Design review of an antibody Fv against ribosome-binding factor A

The target was ribosome-binding factor A from Candidatus Tectomicrobia, possibly a single domain of it. The site covered a stretch of β-sheet with a neighboring helix and loops, mixing charged and hydrophobic side chains.

Target sequence: MTSYRPARVGELIQAELAQLLLKELKDPRLELTTISHVEVAPDFHHARVYISRMGSAEDQENALAGFQRATGFIRGRLGKRLKLRYVPKLEFVIDTGIAYGVRISSILNELVPQEQDDDPET

Starting Fv: VH: EVQLVESGGGLVQPGRSLRLSCAASGFIFSFYNMHWVRQAPGKGLEWVSGIGTDSSITDYADSVKGRFTISRDNAKNSLYLQMNSLRAEDTALYYCAKANHIPGQGLNYMDYWGQGTLVTVSS VL: DIQMTQSPSSLSASVGDRVTITCRASQSVGYRVNWFQHKPGKAPKLLIYGASNLASGVPSRFSGSGSGTDFTLTISSLQPEDFATYYCQQDNGWLIYTFGQGTKLEIK

Folding the sequences together gives this model.
């Protein structure tokens, strides 16, 4: 249980966060978000959680705030599910490679140009 | 264009307090970790403190731990450093720096810096 | 704590020279080393991140290499604007950074 490597704990946290996001976190600010990656520090005291959300800067700021507000609930669930002696502090970070995806948007416009209005945006 | 503008430096007596500010523009402030780095006269660069995308994740150099407090106000695009119990060795030019992350590789680096604000601690 | 030791602490060189500055970490840091150029009266400027990645706008005469404990910054053909102090910096993957003591590069 407590002999996991940081990379393995990161994978477990990512999987649990994805489940919580799908089934338990009801904050509307978290809609259309995914957990793209989780990195865990070698000492297991910090984890960085990369959030992907396509949309406006405001949508992304609201998503970040929503995860930050839910940190205590999320850590409580992680402690129960993963049976960790110490649950890392979670730092939620927007995945800037996707958030500033000018290159990605040119590809997406070629493949799915109409999908940008699923959520009304200015 | 990314801009970081430090302010609040000045001449202050040992044992007193000073609060530095850094006004950020040209990027989405709440997405990035922020840092203070200082350079004492005739010395090299020294990392002072860092803060995560929210205020709950902070860290400090041993030389300032317990005396300095980093904070941020994402609504105002501002970074702060509260410096208490100042000592002569805290005399330095203090820079505000924006960090960037590369996911998956865990790489972090300071890609933009301000011009610095001078703090002089002298009797 | 990780210590970063630069070598040499200063050097003199001529325009056109190939210059190599080294940085040694007290323990393995993977590729987590960045390089900065610092001129008097200016803010530090990022040159290299992640040991070998050239930062935006940095001339290709600058390159970085290394992993683990030993890292180098190379300027392939020194230009007049390259006279400055150079710092390596280790990032611990989180919030903590450590700078080397600096290498002052002077014109000969």
């Amino acid at each position: 249980m407590t002999s996991y490597r940081p990379a393995r704990v990161g994978e477990l946290i990512q999987a649990e966060l994805a489940q919580l996001l799908l089934k338990e976190l009801k904050d509307p600010r978290l809609e259309l978000t995914t957990i793209s990656h989780v990195e865990v520090a070698p000492d297991f005291h910090h984890a960085r959680v990369y959030i992907s959300r396509m949309g406006s800067a405001e949508d992304q700021e609201n998503a970040l705030a929503g995860f930050q507000r839910a940190t205590g609930f999320i850590r409580g669930r992680l402690g129960k599910r993963l049976k960790l002696r110490y649950v890392p502090k979670l730092e939620f970070v927007i995945d800037t490679g996707i958030a500033y995806g000018v290159r990605i948007s040119s590809i997406l416009n070629e493949l799915v140009p109409q999908e940008q209005d699923d959520d009304p945006e200015t | 264009e990314v801009q970081l503008v430090e302010s609040g430096g000045g001449l202050v007596q040992p044992g007193r307090s000073l609060r530095l500010s850094c006004a950020a523009s040209g990027f989405i402030f709440s997405f990035y970790n922020m840092h203070w780095v200082r350079q004492a006269p005739g010395k090299g660069l020294e990392w002072v403190s860092g803060i995560g995308t929210d205020s709950s994740i902070t860290d400090y150099a041993d030389s300032v731990k317990g005396r300095f407090t980093i904070s941020r106000d994402n609504a105002k695009n501002s970074l702060y450093l509260q410096m208490n119990s100042l000592r002569a060795e805290d005399t330095a030019l203090y820079y505000c720096a924006k960090a960037n992350h590369i996911p998956g590789q865990g790489l972090n680096y300071m890609d933009y810096w301000g011009q610095g604000t001078l703090v002089t601690v002298s009797s | 704590d990780i210590q970063m030791t630069q070598s040499p602490s200063s050097l003199s060189a001529s325009v056109g020279d190939r210059v190599t500055i080294t940085c040694r970490a007290s323990q393995s840091v993977g590729y987590r080393v960045n390089w900065f150029q610092h001129k008097p009266g200016k803010a530090p400027k990022l040159l290299i991140y992640g040991a070998s990645n050239l930062a935006s706008g940095v001339p290709s005469r600058f390159s970085g290499s290394g992993s683990g404990t030993d890292f180098t910054l190379t300027i392939s053909s020194l230009q007049p604007e390259d006279f400055a102090t150079y710092y390596c910096q280790q990032d611990n993957g989180w919030l903590i950074y450590t700078f080397g003591q600096g290498t002052k590069l002077e014109i000969k």

All structures and binding effects here were computed, and none was tested experimentally. Numbering runs sequentially along each chain. Binder residues are marked heavy or light, and unmarked residues belong to the target.

At the start, heavy CDR-H1 lay along the helix around E61, CDR-H2 met the strand around F92, and CDR-H3 and light CDR-L3 covered the sheet near E39 and R48. Each mutant was built on, and compared with, the best design so far, called the baseline.

Applied to the starting binder, light G93->L was predicted to benefit binding, and it became the baseline. The glycine backbone had hydrogen-bonded to R48, whereas leucine made no lasting contact. The binder repositioned, however, giving heavy T53 a backbone hydrogen bond to E91 and bringing heavy H101 against Y50. The gain probably came from this reseating.

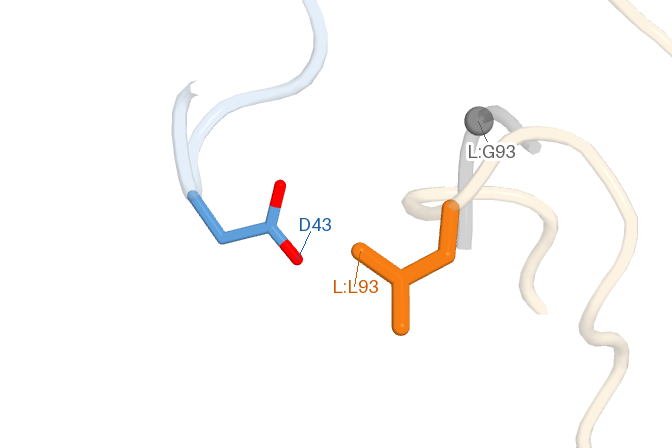
Light G93->L near target D43, with the old side chain gray, the new one orange and target residues blue. Each close-up shows one of several predicted models, with close polar atoms joined by dashes; the discussion ignores those that don't recur across predictions.

With heavy P103->M + light W94->D, the modeled binder held the target far less firmly. The proline had rested on Y50 and D95, and the tryptophan had covered E39 to A41 and H46 to R48. The mutant could not be placed reliably. Losing the loop's rigid proline or trading a broad ring for an acid near E39 could each have been responsible.

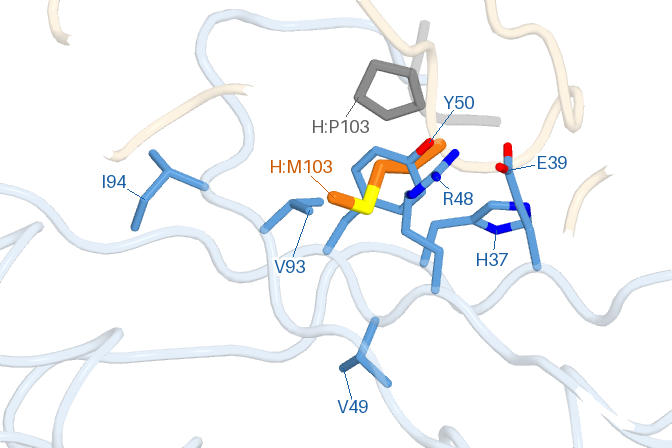
Heavy P103->M, laid onto the earlier design's pose, with target E39, R48 and Y50.

Heavy N100->F lowered predicted affinity. The asparagine had no consistent target contact, and phenylalanine only grazed T96. The binder shifted and heavy N108 lost a hydrogen bond to R48, so the ring seemed to disturb CDR-H3 while finding little surface of its own.

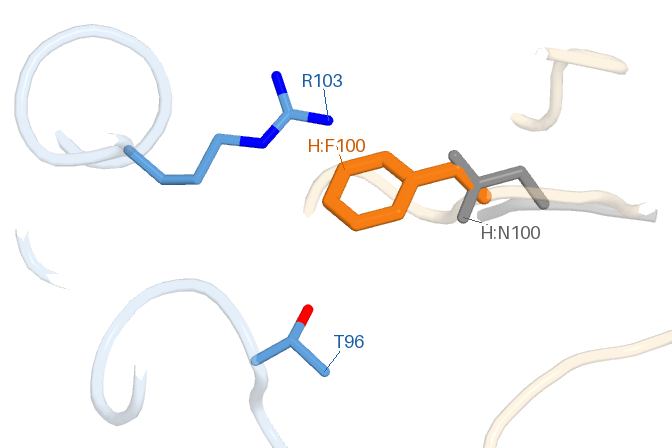
Heavy N100->F with target T96 and R103.

The light W94->Y mutant lost much of the baseline's computed binding strength. No dependable arrangement replaced the tryptophan's spread across the strands bearing E39 and R48. Tyrosine kept an aromatic ring, which suggested that the larger size or particular shape of the indole mattered.

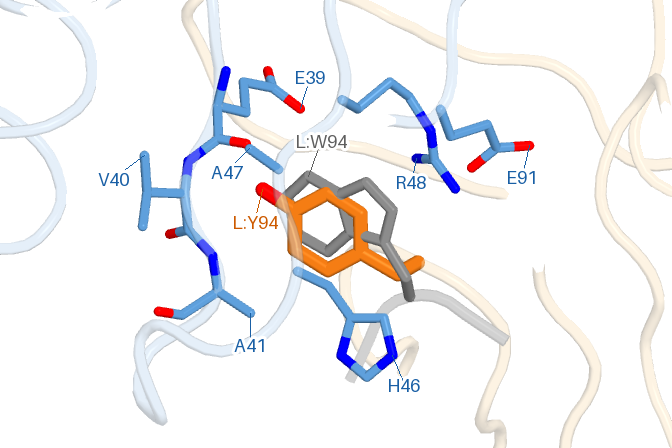
Light W94->Y with target E39 to A41 and H46 to R48.

Light L93->F was predicted to help binding and was carried forward. Where leucine had found no stable partner, phenylalanine lay against E39, V40, A41, H46 and A47, and the backbone hydrogen bond to R48 returned. A flat ring apparently suited this patch of sheet better than a branched aliphatic side chain.

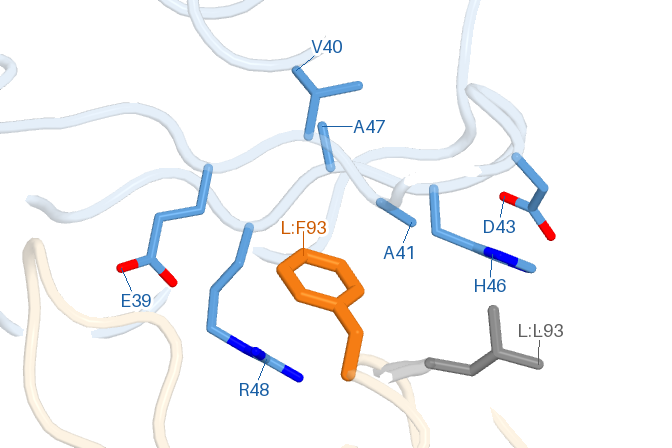
Light L93->F with target E39 to A41 and H46 to R48.

With heavy H101->A, the binder's predicted hold loosened. Histidine had leaned on R48 and Y50, which alanine hardly reached. As the binder moved, light W94 picked up A41, but heavy G106 lost its backbone hydrogen bond to E39 and light F93 left H46. The imidazole probably helped seat both loops.

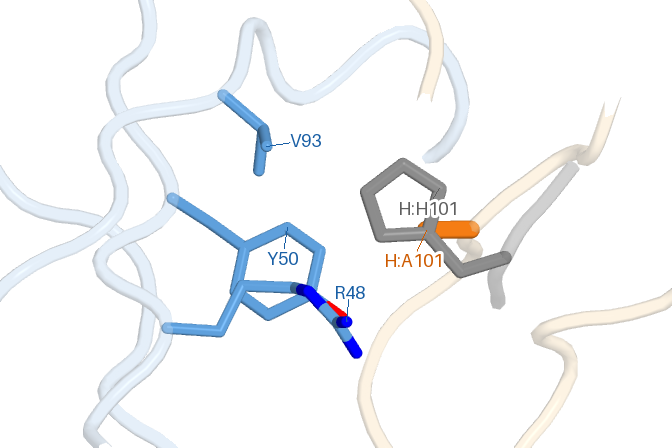
Heavy H101->A with target R48, Y50 and V93.

Heavy D111->T sharply reduced expected affinity and left the binder's position uncertain. The aspartate had made no sustained contact with the target, so the contacts did not explain this. An acid at the base of CDR-H3 often supports the loop's shape, and it may have done so here.

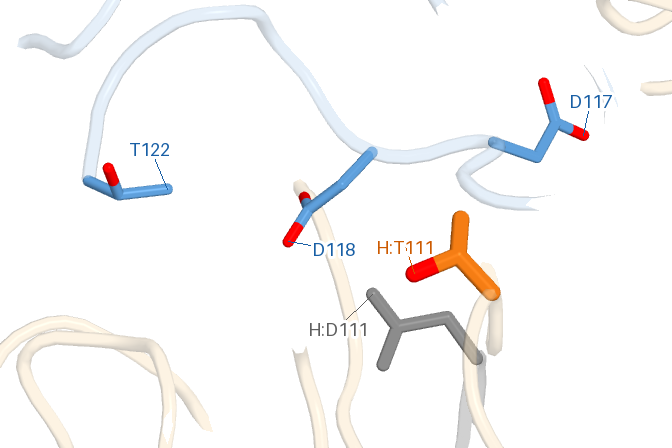
Heavy D111->T with target D117, D118 and T122.

The modeled interaction of the heavy Y32->H + heavy I57->Y mutant fell far below the baseline. The original tyrosine had only brushed T96, while the isoleucine by now sat against E91. With no trustworthy complex to inspect, the loss could not be assigned to either the smaller ring in CDR-H1 or the bulkier side chain in CDR-H2.

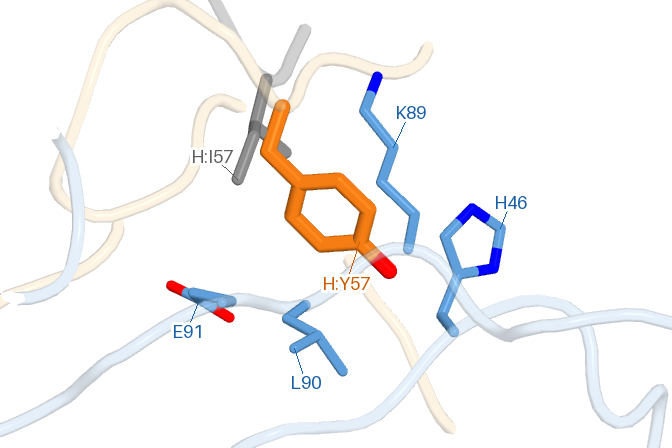
Heavy I57->Y with target H46, K89, L90 and E91.

Heavy Y32->R was predicted to be detrimental. Arginine gave up the faint T96 contact and the binder shifted. Heavy F31 gained L64, light W94 hydrogen-bonded to H46, and light F93 exchanged H46 for P42. These changes did not clearly account for the loss, though the tyrosine may have helped organize the surrounding loops.

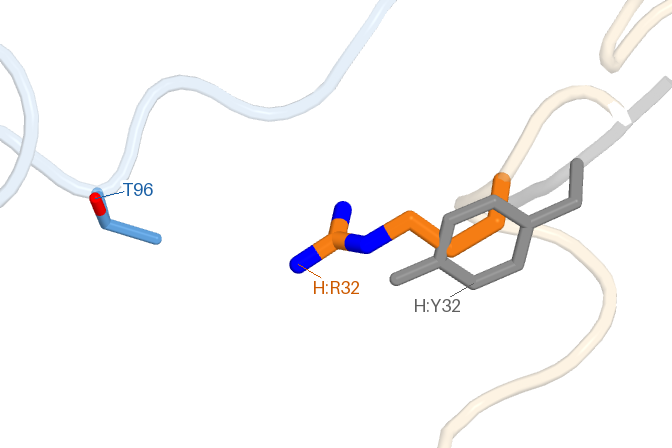
Heavy Y32->R with target T96.

With heavy S30->D, the modeled binder gripped the target less firmly. The serine's hydrogen bond to E61 gave way to two negative charges close together. Repulsion was the likely cause, and the accompanying shift also took light F93 off H46.

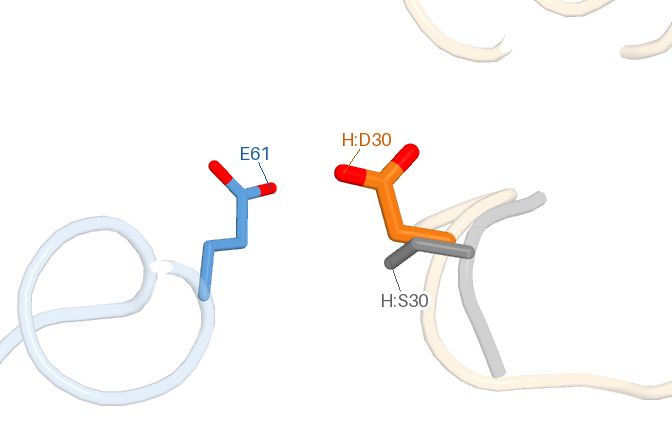
Heavy S30->D with target E61.

Heavy T53->G cut predicted affinity steeply, and no convincing complex emerged. Threonine had hydrogen-bonded to E91 through its backbone and to the F92 backbone through its hydroxyl. Removing that hydroxyl plausibly released an anchor on the target's strand.

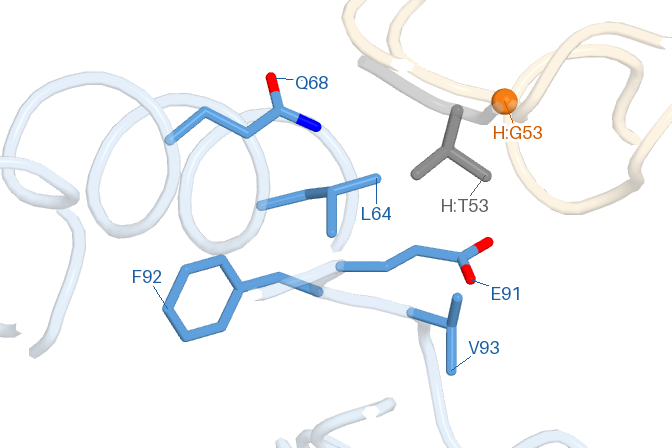
Heavy T53->G with target Q68, E91 and F92.

The heavy F31->W + heavy G104->E mutant was computed to bind far more weakly than the baseline, with no settled position on the target. Phenylalanine had nestled among Q60, E61 and I94, and the glycine backbone had hydrogen-bonded to E39. Crowding by tryptophan and repulsion between the new glutamate and E39 were both possible, but the pair did not separate them.

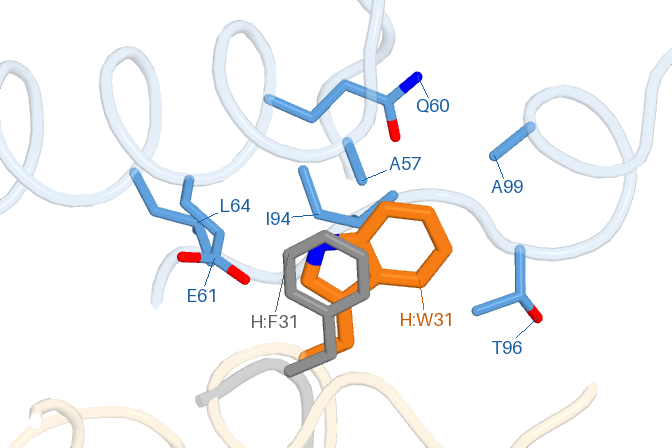
Heavy F31->W with target Q60, E61, L64 and I94.

Applied alone, heavy F31->Y was predicted to be strongly detrimental, and the model could not locate the binder with confidence. Tyrosine added only a hydroxyl to the ring between the helix and I94. That space therefore seemed to tolerate little extra size or polarity, consistent with the tryptophan-containing mutant.

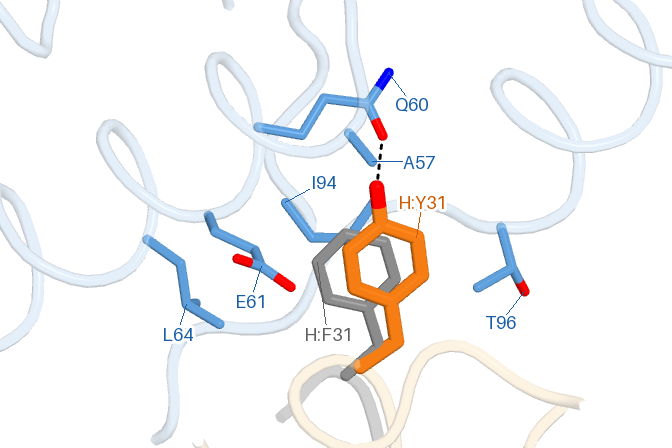
Heavy F31->Y with target Q60, E61, L64 and I94.

With heavy T53->I, the predicted hold was far weaker and the binding geometry unresolved. Isoleucine kept threonine's β-branching but could not form its side-chain hydrogen bond to the F92 backbone. Since a smaller and a larger replacement had both fared badly, the missing hydroxyl was the simplest shared explanation.

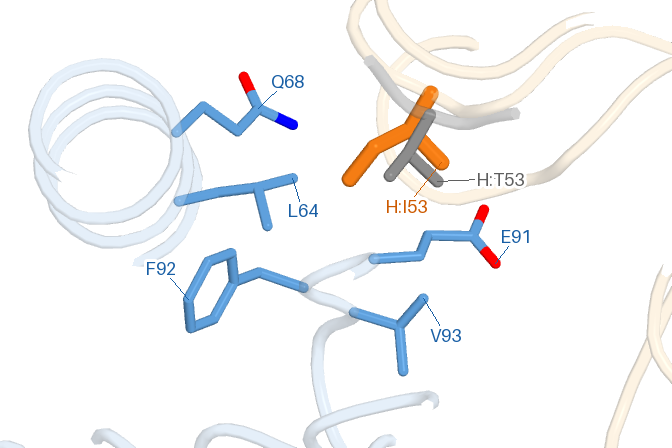
Heavy T53->I, laid onto the earlier design's pose, with target Q68, E91 and F92.

Heavy G52->S greatly lowered computed affinity and yielded no credible placement. The glycine had just skimmed E91, immediately beside the heavy T53 anchor. Even a small side chain may have obstructed this close approach or altered the CDR-H2 backbone.

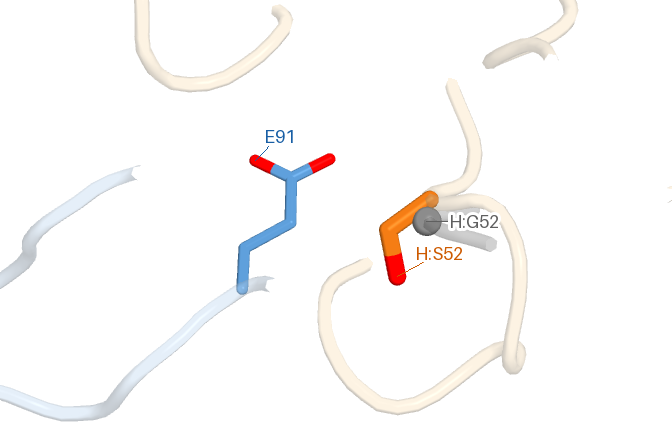
Heavy G52->S with target E91.

The heavy I57->L mutant gained predicted strength over the baseline and replaced it. Both isomers rested against E91, so the contacts offered no clear explanation. Moving the branch one carbon outward may have improved the fit against the glutamate's aliphatic stem.

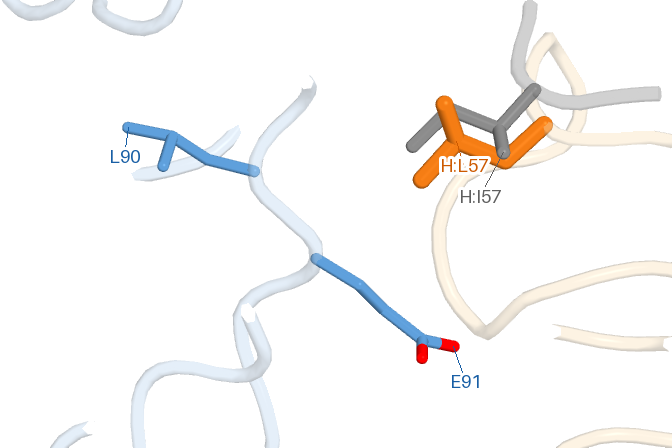
Heavy I57->L with target L90 and E91.

Heavy N33->E + heavy I102->V was predicted to be highly beneficial, and both mutations were kept. Asparagine had hydrogen-bonded to E91. Glutamate instead formed a salt bridge with R48 while lying against E91, despite their like charges. Valine retained a slight touch on E39 but dropped isoleucine's marginal contacts with Y50 and I107, and heavy F31 gained L64. The salt bridge was the most plausible source of the gain, with R48 perhaps offsetting the nearby repulsion, but neither mutation was tried alone.

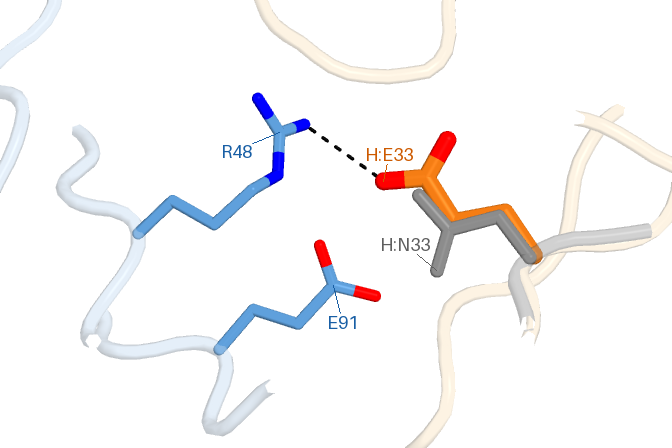
Heavy N33->E with target R48 and E91.

The best design overall thus carried light G93->F + heavy I57->L + heavy N33->E + heavy I102->V. It was predicted to bind far better than the starting Fv, with a confidently modeled interface.

Final Fv: VH: EVQLVESGGGLVQPGRSLRLSCAASGFIFSFYEMHWVRQAPGKGLEWVSGIGTDSSLTDYADSVKGRFTISRDNAKNSLYLQMNSLRAEDTALYYCAKANHVPGQGLNYMDYWGQGTLVTVSS VL: DIQMTQSPSSLSASVGDRVTITCRASQSVGYRVNWFQHKPGKAPKLLIYGASNLASGVPSRFSGSGSGTDFTLTISSLQPEDFATYYCQQDNFWLIYTFGQGTKLEIK

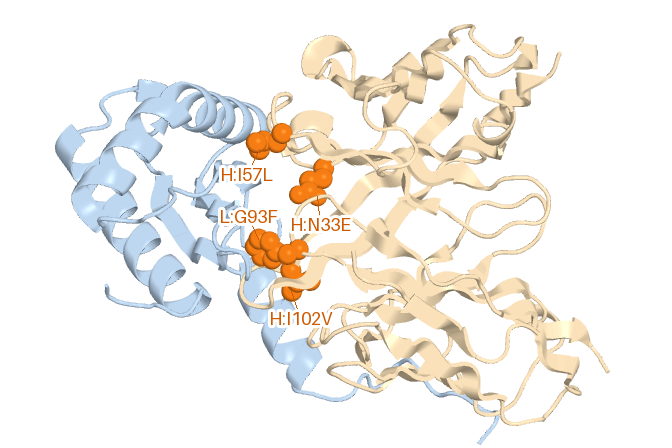
The final complex, with the target pale blue, the binder pale orange and side chains that differ from the start as orange spheres.

The predictions favored aromatic cover over the target's sheet: light F93 against E39 to A41, light W94 on H46 and E91, and heavy H101 on R48 and Y50. R48 also drew hydrogen bonds from heavy N108 and the light F93 backbone, and a salt bridge from heavy E33, an acid favored only in combination with heavy V102. E39 was met by the backbone of heavy G104 to G106. The E91 and F92 strand suited a side-chain-free heavy G52, the hydroxyl of heavy T53 and an aliphatic heavy L57. The helix suited an unsubstituted phenyl ring at heavy F31 and a neutral hydrogen-bond donor at heavy S30.

The models argued against an acid facing E61, a hydroxyl on heavy F31, added bulk at heavy G52 or N100, loss of the heavy T53 hydroxyl, and smaller side chains at heavy H101 or light W94. They also favored retaining heavy Y32 and D111, even though these made little or no direct contact with the target.